User: The target is a DUF3551 domain-containing protein from Xanthobacteraceae: MKRLFGLFVVLAALGGFSAQAQPLPEICAKKKSCFMTFDGPDRGFCQAYVEGKSCFMAFNDASDRGWCQHLREGKSCMMALDGDARRDCEAGRVPREHRRWMRLCSTW

The starting nanobody is: QLQLVESGGGLVQAGGSMRLSCAASRNVDLFVLGWHRQAPGKQRELVAKIVFRLPEYADSVKGRFTISRDNTKNTVYLQMNSLKVEDTAVYYCAARPISETPTYWGQGTQVTVSS

Folding the sequences together gives this model.
């Protein structure tokens, strides 16, 4: 179970739900670590896009790792991805979770 | 401390093209990079920003301007095509860490588009 505020009522059993409440502000301010705040996929996204850890370190899932390598580490779509994901990458179609996390702490 | 140095501005005729560059004094891989502009008598406005490899543009420049970055050179670019007289402004390079820290600004470079 993730550390969710509001567990009293909402069973948000599955972590990661747009619960951008208190943990997200402290994550963007670097007052809490991604490792201590999240588990599962959200930890990887946080580590890659907020803390700048390597995509290899942040993701076990090959697709997420490939997207991270393309989006954050600058590898070409061909080098980072294959199959349908590569075609999406070449068309500029970025998965929603990667897009969301890339912009989570950037506010201009 | 981060220093930003713009180059590439100047005079150009309407319909022409110009490329602005902004070199950062250190690694900016985890920075949002962007370009703002301020025309005489107007407030500074965001023109384009790039978060990692995802660009965003003001509506007034979509399709005409392209922002890009080269992290190996700590540099952000603004390619401006199909320039209009209303694009005349001082263009400022900006960099902001992904976190909620202050934005760093360059000194600005004048772009003047003559008809």
């Amino acid at each position: 179970m993730k550390r969710l505020f509001g567990l009293f009522v909402v069973l948000a059993a599955l972590g990661g739900f747009s619960a951008q409440a208190q943990p997200l502000p402290e994550i963007c301010a670097k007052k809490k670590s991604c490792f201590m705040t999240f588990d599962g996929p959200d930890r990887g996204f946080c580590q890659a896009y907020v803390e700048g850890k390597s995509c290899f370190m942040a993701f076990n899932d090959a697709s997420d790792r490939g997207w991270c390598q393309h989006l954050r580490e600058g590898k070409s779509c061909m080098m980072a991805l294959d199959g349908d994901a590569r075609r999406d990458c070449e068309a500029g179609r970025v998965p929603r979770e990667h897009r969301r996390w890339m912009r989570l702490c950037s506010t201009w | 401390q981060l220093q930003l140095v713009e180059s590439g501005g100047g005079l150009v005729q309407a319909g022409g093209s110009m490329r602005l560059s902004c070199a950062a004094s250190r690694n900016v891989d985890l920075f949002v990079l962007g370009w703002h502009r301020q025309a005489p008598g107007k407030q500074r406005e965001l023109v384009a920003k790039i978060v990692f490899r995802l660009p965003e543009y003001a509506d007034s420049v979509k399709g005409r301007f392209t922002i890009s970055r080269d992290n190996t050179k700590n540099t952000v670019y603004l390619q401006m095509n199909s320039l209009k007289v209303e694009d005349t402004a001082v263009y400022y390079c900006a960099a902001r860490p992904i976190s909620e820290t202050p934005t760093y600004w360059g000194q600005g470079t004048q772009v003047t588009v003559s008809s």

Where do they meet?

Advisor: All structures and binding changes here are computational predictions, not observations. Numbering runs sequentially along each chain, without an antibody scheme.

Target W108 lies among binder V32, H36, K49, A94, R96 and T103. In the binder's CDR2, F52 rests against target Y49, R72 and M102, R53 reaches target H70 and L71, and E56 pairs with target R103.

User: The first candidate makes the binder edits L30I and L33T. What happens?

Advisor: In CDR1, L30 rests on target G52, and L33 grazes target W108. The pair scores level with the start, which remains the working design. Both replacements keep those contacts, and a new salt bridge from binder D29 to target R72 brings no net gain.

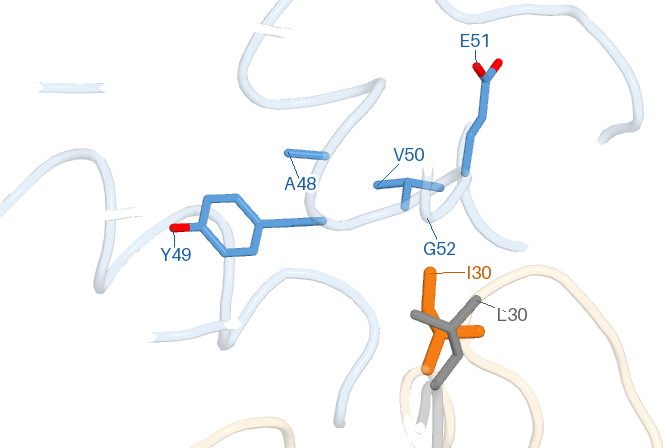
L30I beside target Y49, V50 and G52, with the old side chain gray, the new one orange and target residues blue. Throughout, dashed lines are the polar contacts of just the one model drawn; the text counts only contacts that most of the models share.

User: What about S99T?

Advisor: S99, in CDR3, lies against target K30. The edit is predicted to be tolerated, without benefit, and is not kept. Threonine, larger by a methyl group, also reaches target C28 and V50, but that makes no evident difference here.

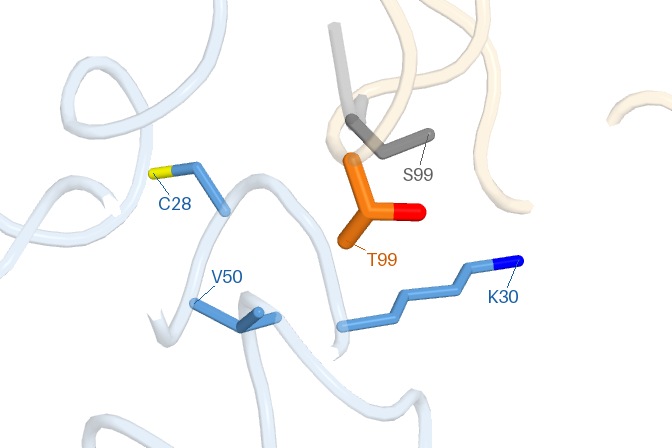
S99T with target C28, K30 and V50.

User: And T103I?

Advisor: T103, in CDR3, touches target W108 and hydrogen-bonds to it. The calculation is indifferent, so the working design stands. Isoleucine keeps the contact without the hydrogen bond, suggesting that nonpolar surface can substitute for the hydroxyl.

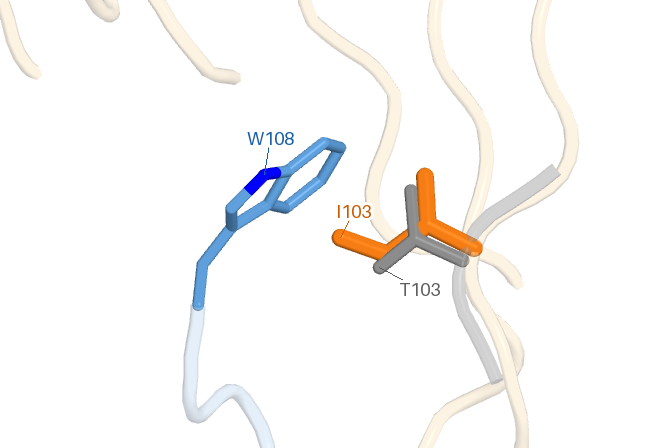
T103I next to target W108.

User: How does L30M fare?

Advisor: L30 sits against target G52. This edit is favored by the calculation and enters the working design. Methionine still meets G52, while binder R53 shifts its hydrogen bond from the backbone of target H70 to the side chain. A flexible, unbranched residue may settle more easily against the glycine, though the contacts give no clear explanation.

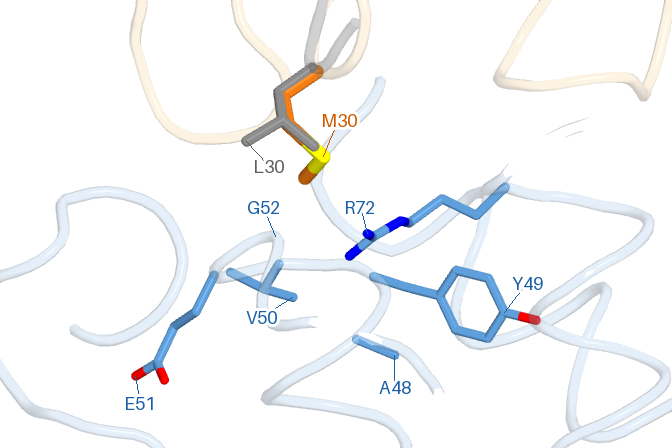
L30M near target V50, G52 and R72.

User: What do R53L and T103I do together?

Advisor: R53, in CDR2, contacts target H70, L71 and G74, hydrogen-bonding to H70 and the G74 backbone. T103 now only brushes target W108. The candidate scores above the working design, and both edits carry forward.

L53 lies against target H70 and L71 and makes a backbone-to-backbone hydrogen bond with L71. I103 rests on target W108, and binder I98 gains contact with target C105. Both new side chains plausibly suit these ring and aliphatic surfaces, but this comparison cannot divide the credit.

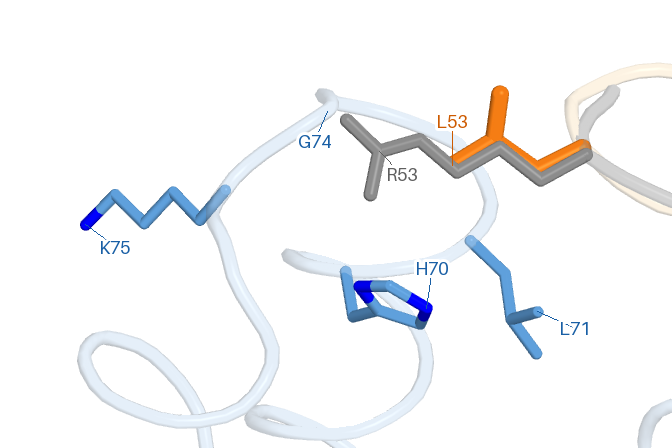
R53L with target H70, L71 and G74.

User: What happens with S99G?

Advisor: S99 touches target K30. Removing its side chain is predicted to be tolerated but no improvement, so serine stays. Glycine trades that contact for a main-chain hydrogen bond with target C105, and the two changes may cancel.

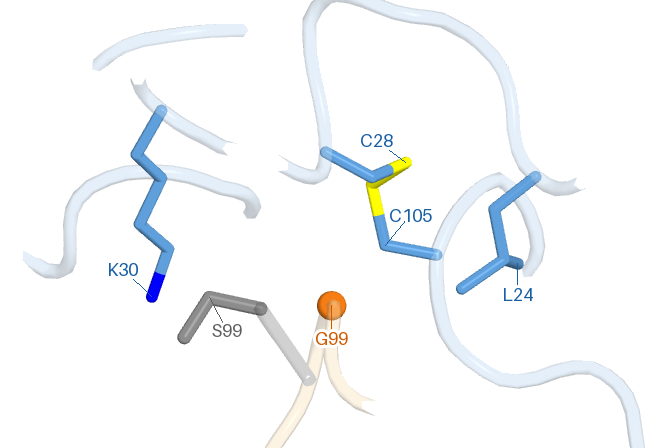
S99G among target L24, C28, K30 and C105.

User: And M30I?

Advisor: M30 covers target G52. The edit is strongly disfavored by the calculation and is dropped. Isoleucine only skims target G52 and R72, and binder L54 loses target R103. Branching near the backbone may fit poorly here. Since isoleucine was tolerated in place of leucine alongside L33T, the size of the penalty probably depends on the surrounding sequence.

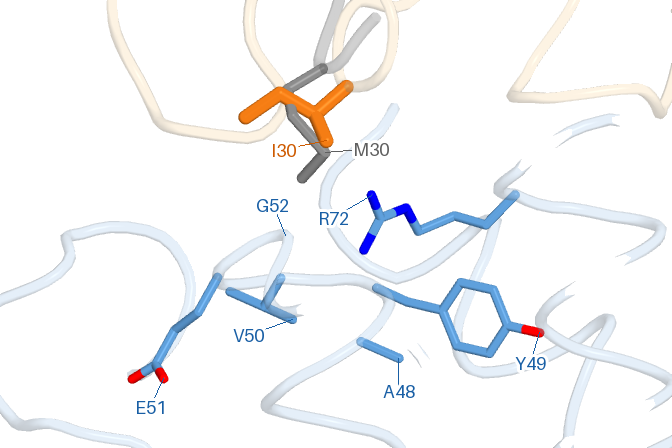
M30I near target V50, G52 and R72.

User: What does E56Y do?

Advisor: E56, in CDR2, forms a salt bridge with target R103. The replacement is computed to be unfavorable, so glutamate remains. Tyrosine hardly reaches R103, and the hydrogen bonds from binder K49 to target S106 and binder L53 to target L71 disappear. The charge pair probably helps position CDR2.

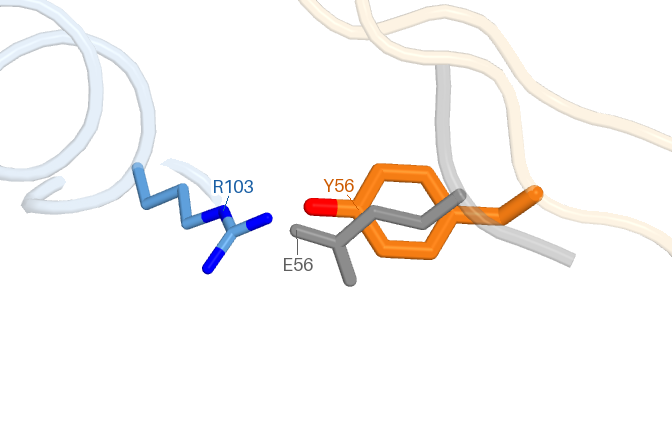
E56Y beside target R103.

User: How about S99T with I103T?

Advisor: S99 contacts target K30, and I103 contacts target W108. This candidate scores below the working design and is set aside. T99 adds target C28 and V50, and T103 hydrogen-bonds to W108, but binder R96 loses its bond to the target T107 backbone. Less nonpolar cover on W108 could be the cost, although this pair alone cannot show that.

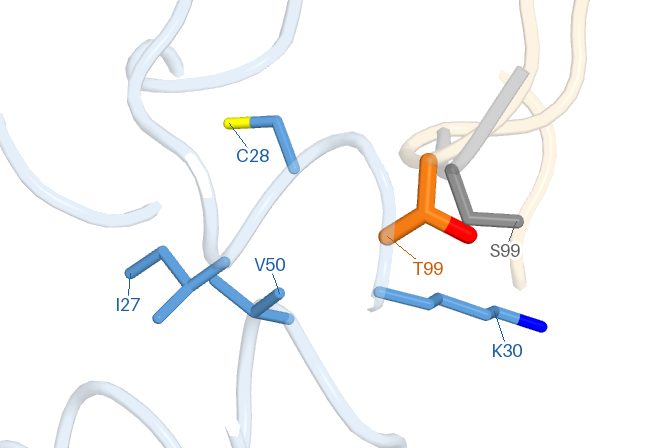
S99T with target I27, C28, K30 and V50.

User: What is the prediction for F52E?

Advisor: F52, in CDR2, nestles among target Y49, R72 and M102. The edit is predicted to be severely damaging and is rejected. The binder can no longer be placed reliably, so its new contacts are unknown. Glutamate might seem a partner for R72, but this patch probably needs a broad nonpolar ring and penalizes a buried charge.

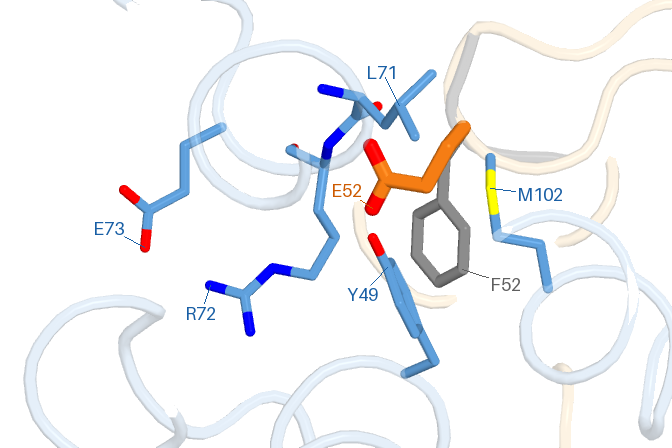
F52E laid onto the earlier design's pose, with target Y49, R72 and M102.

User: And T101S?

Advisor: T101, in CDR3, leans on target L24. The candidate scores about the same, leaving the working design unchanged. Serine has no consistent target contact, which suggests that this one contributes little.

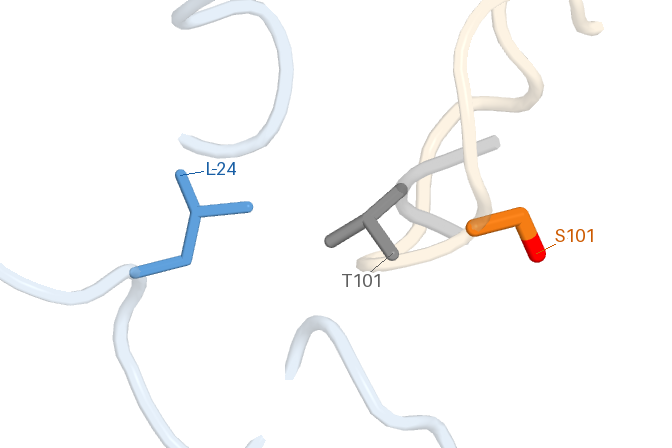
T101S near target L24.

User: What about G34A with S99E?

Advisor: G34, in CDR1, is just within reach of target W108, and S99 meets target K30. The pair is computed to be highly unfavorable, and neither edit is kept.

A34 presses on W108 and E99 forms a salt bridge with K30. However, binder K49 and L53 lose their hydrogen bonds to the target backbone, and binder V51 leaves target M102. Crowding at W108 might displace CDR2, but either edit could be responsible.

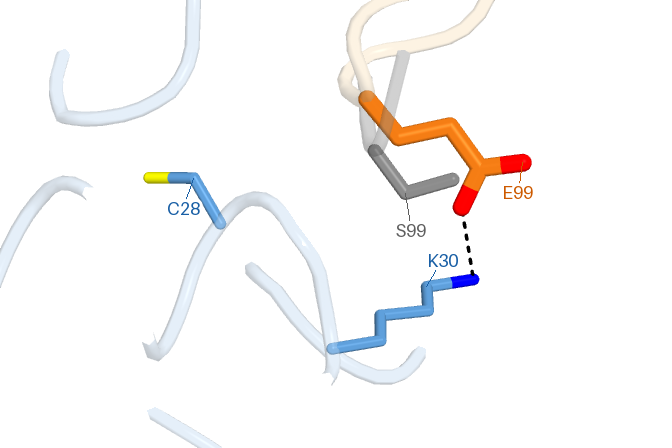
S99E with target C28 and K30.

User: How do E56W and I98Y fare?

Advisor: E56 pairs with target R103, while I98, in CDR3, rests on target C105. The candidate scores far below the working design and is discarded. Y98 spreads over target Y49, V50, M102 and C105 and hydrogen-bonds to the backbone of target W101 and M102, but W56 finds no stable partner. Losing the salt bridge probably hurts, as with E56Y, and the tyrosine's own effect is unresolved.

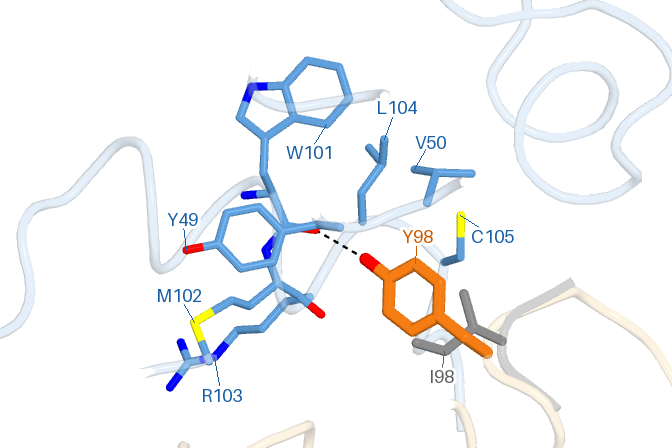
I98Y among target Y49, V50, W101, M102 and C105.

User: What does K49L change?

Advisor: K49, in CDR2, lies along target W108 and hydrogen-bonds to the backbone of target S106. Leucine is disfavored by the calculation, so lysine stays. L49 still touches W108 but cannot make that bond. Lysine seems useful for both its hydrocarbon stem and its polar tip.

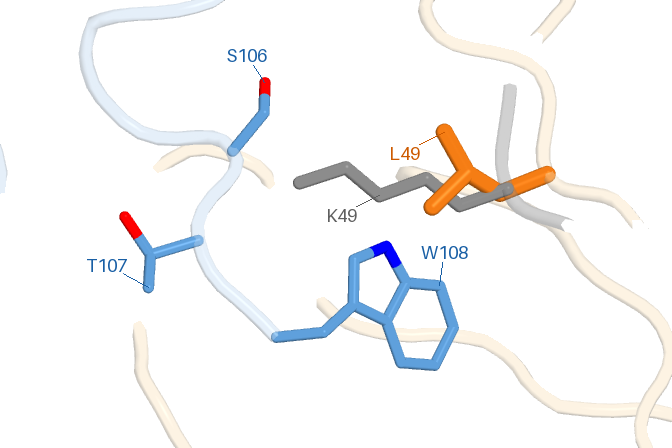
K49L beside target S106, T107 and W108.

User: And L54F?

Advisor: L54, in CDR2, spans target R99, M102 and R103 on a helix. The edit is predicted to be damaging and is not adopted. Phenylalanine keeps M102 and R103 but loses R99, and binder V51 also parts from M102. The rigid ring may follow this surface less well than leucine.

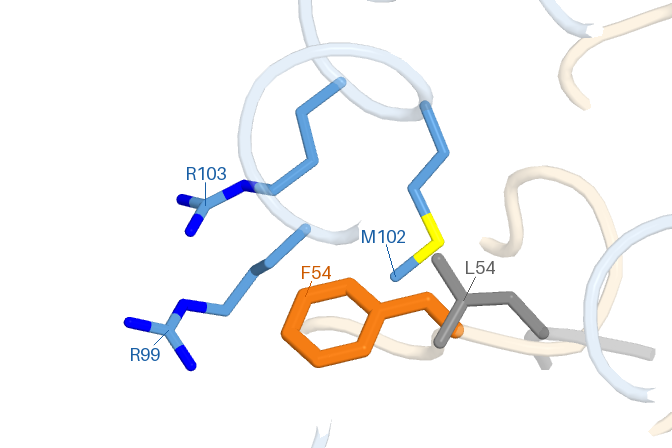
L54F with target R99, M102 and R103.

User: What happens with R96K and I98E?

Advisor: In CDR3, R96 lies against target W108 and hydrogen-bonds to the backbone of target C105 and T107. I98 also touches C105. The combination is computed to be unfavorable, so both original residues remain.

K96 retains W108 but neither bond, and E98 only grazes target C28, K30 and C105. Lysine lacks arginine's forked array of donors, and glutamate may suit the cysteine's nonpolar surface poorly. Either could explain the result.

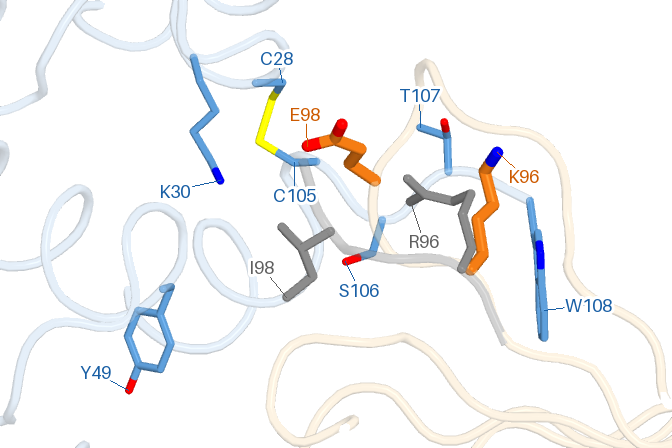
R96K and I98E with target C28, K30, C105, T107 and W108.

User: What does S99T alone do in the current working design?

Advisor: S99 still contacts target K30. Here the edit is predicted to be advantageous, and it is carried forward. T99 touches target C28 as well as K30, and neighboring binder I98 gains target V50, so threonine may help seat CDR3.

The same edit was neutral at the start, so its value depends on context. This candidate also differs from the disfavored S99T and I103T pair only at position 103, which supports isoleucine there in this background.

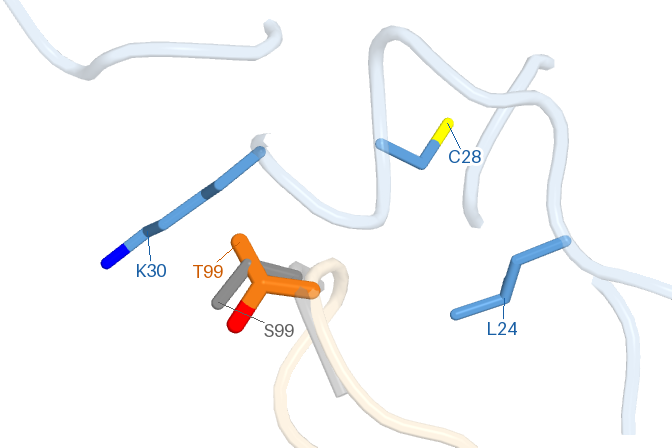
S99T near target L24, C28 and K30.

User: And V32L with I98N?

Advisor: V32, in CDR1, touches target S106 and W108, while I98 bridges target V50 and C105. The pair scores below the working design and is not retained. L32 adds target T107, but N98 exchanges both its partners for target C28. Binder K49 and R96 lose their bonds to the backbone of target S106 and C105, respectively. Extra bulk at 32 or polarity at 98 may disturb the fit.

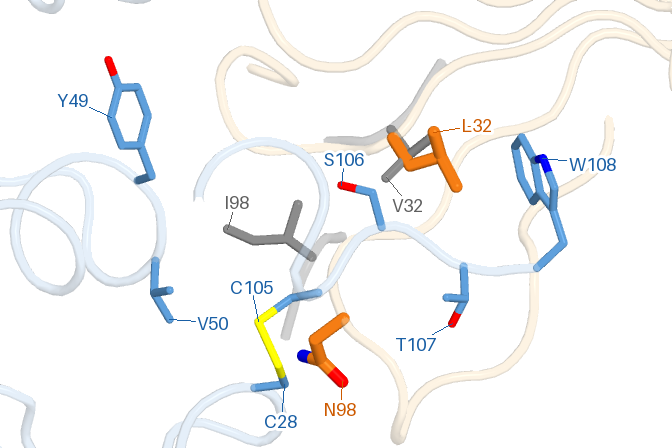
V32L and I98N with target C28, V50, C105, S106 and W108.

User: Which design is best overall, and what does this target want?

Advisor: The best carries L30M, R53L, S99T and T103I. It scores far above the start, with moderate confidence in its predicted interface: QLQLVESGGGLVQAGGSMRLSCAASRNVDMFVLGWHRQAPGKQRELVAKIVFLLPEYADSVKGRFTISRDNTKNTVYLQMNSLKVEDTAVYYCAARPITETPIYWGQGTQVTVSS

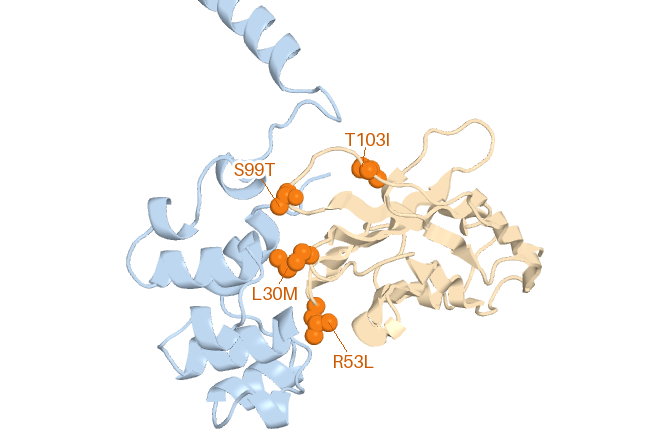
The whole final complex, with the target pale blue, the binder pale orange and side chains that differ from the start as orange spheres.

The predictions favor surrounding target W108 with nonpolar surface from binder V32, A94 and I103, joined by framework H36 and L46. Binder K49 and R96 add long side chains that flank the tryptophan while donating hydrogen bonds to the nearby target backbone.

In CDR2, they favor aromatic F52 against target Y49, R72 and M102, leucines at 53 and 54, and acidic E56 opposite target R103, although R53L is never assessed alone. Elsewhere they prefer flexible M30 over target G52 and small, branched T99 by target C28 and K30. Nonpolar I98 appears to suit target V50 and C105, though the evidence for it and for R96 comes from paired edits.

The predictions argue against a charge at binder position 52, aromatic rings at 54 or 56, isoleucine in place of M30, and removing the polar tip of K49. Added bulk at 32 or 34 is suspect but not isolated. Candidates that gain new contacts while losing the K49 or R96 bonds to the target backbone are consistently disfavored.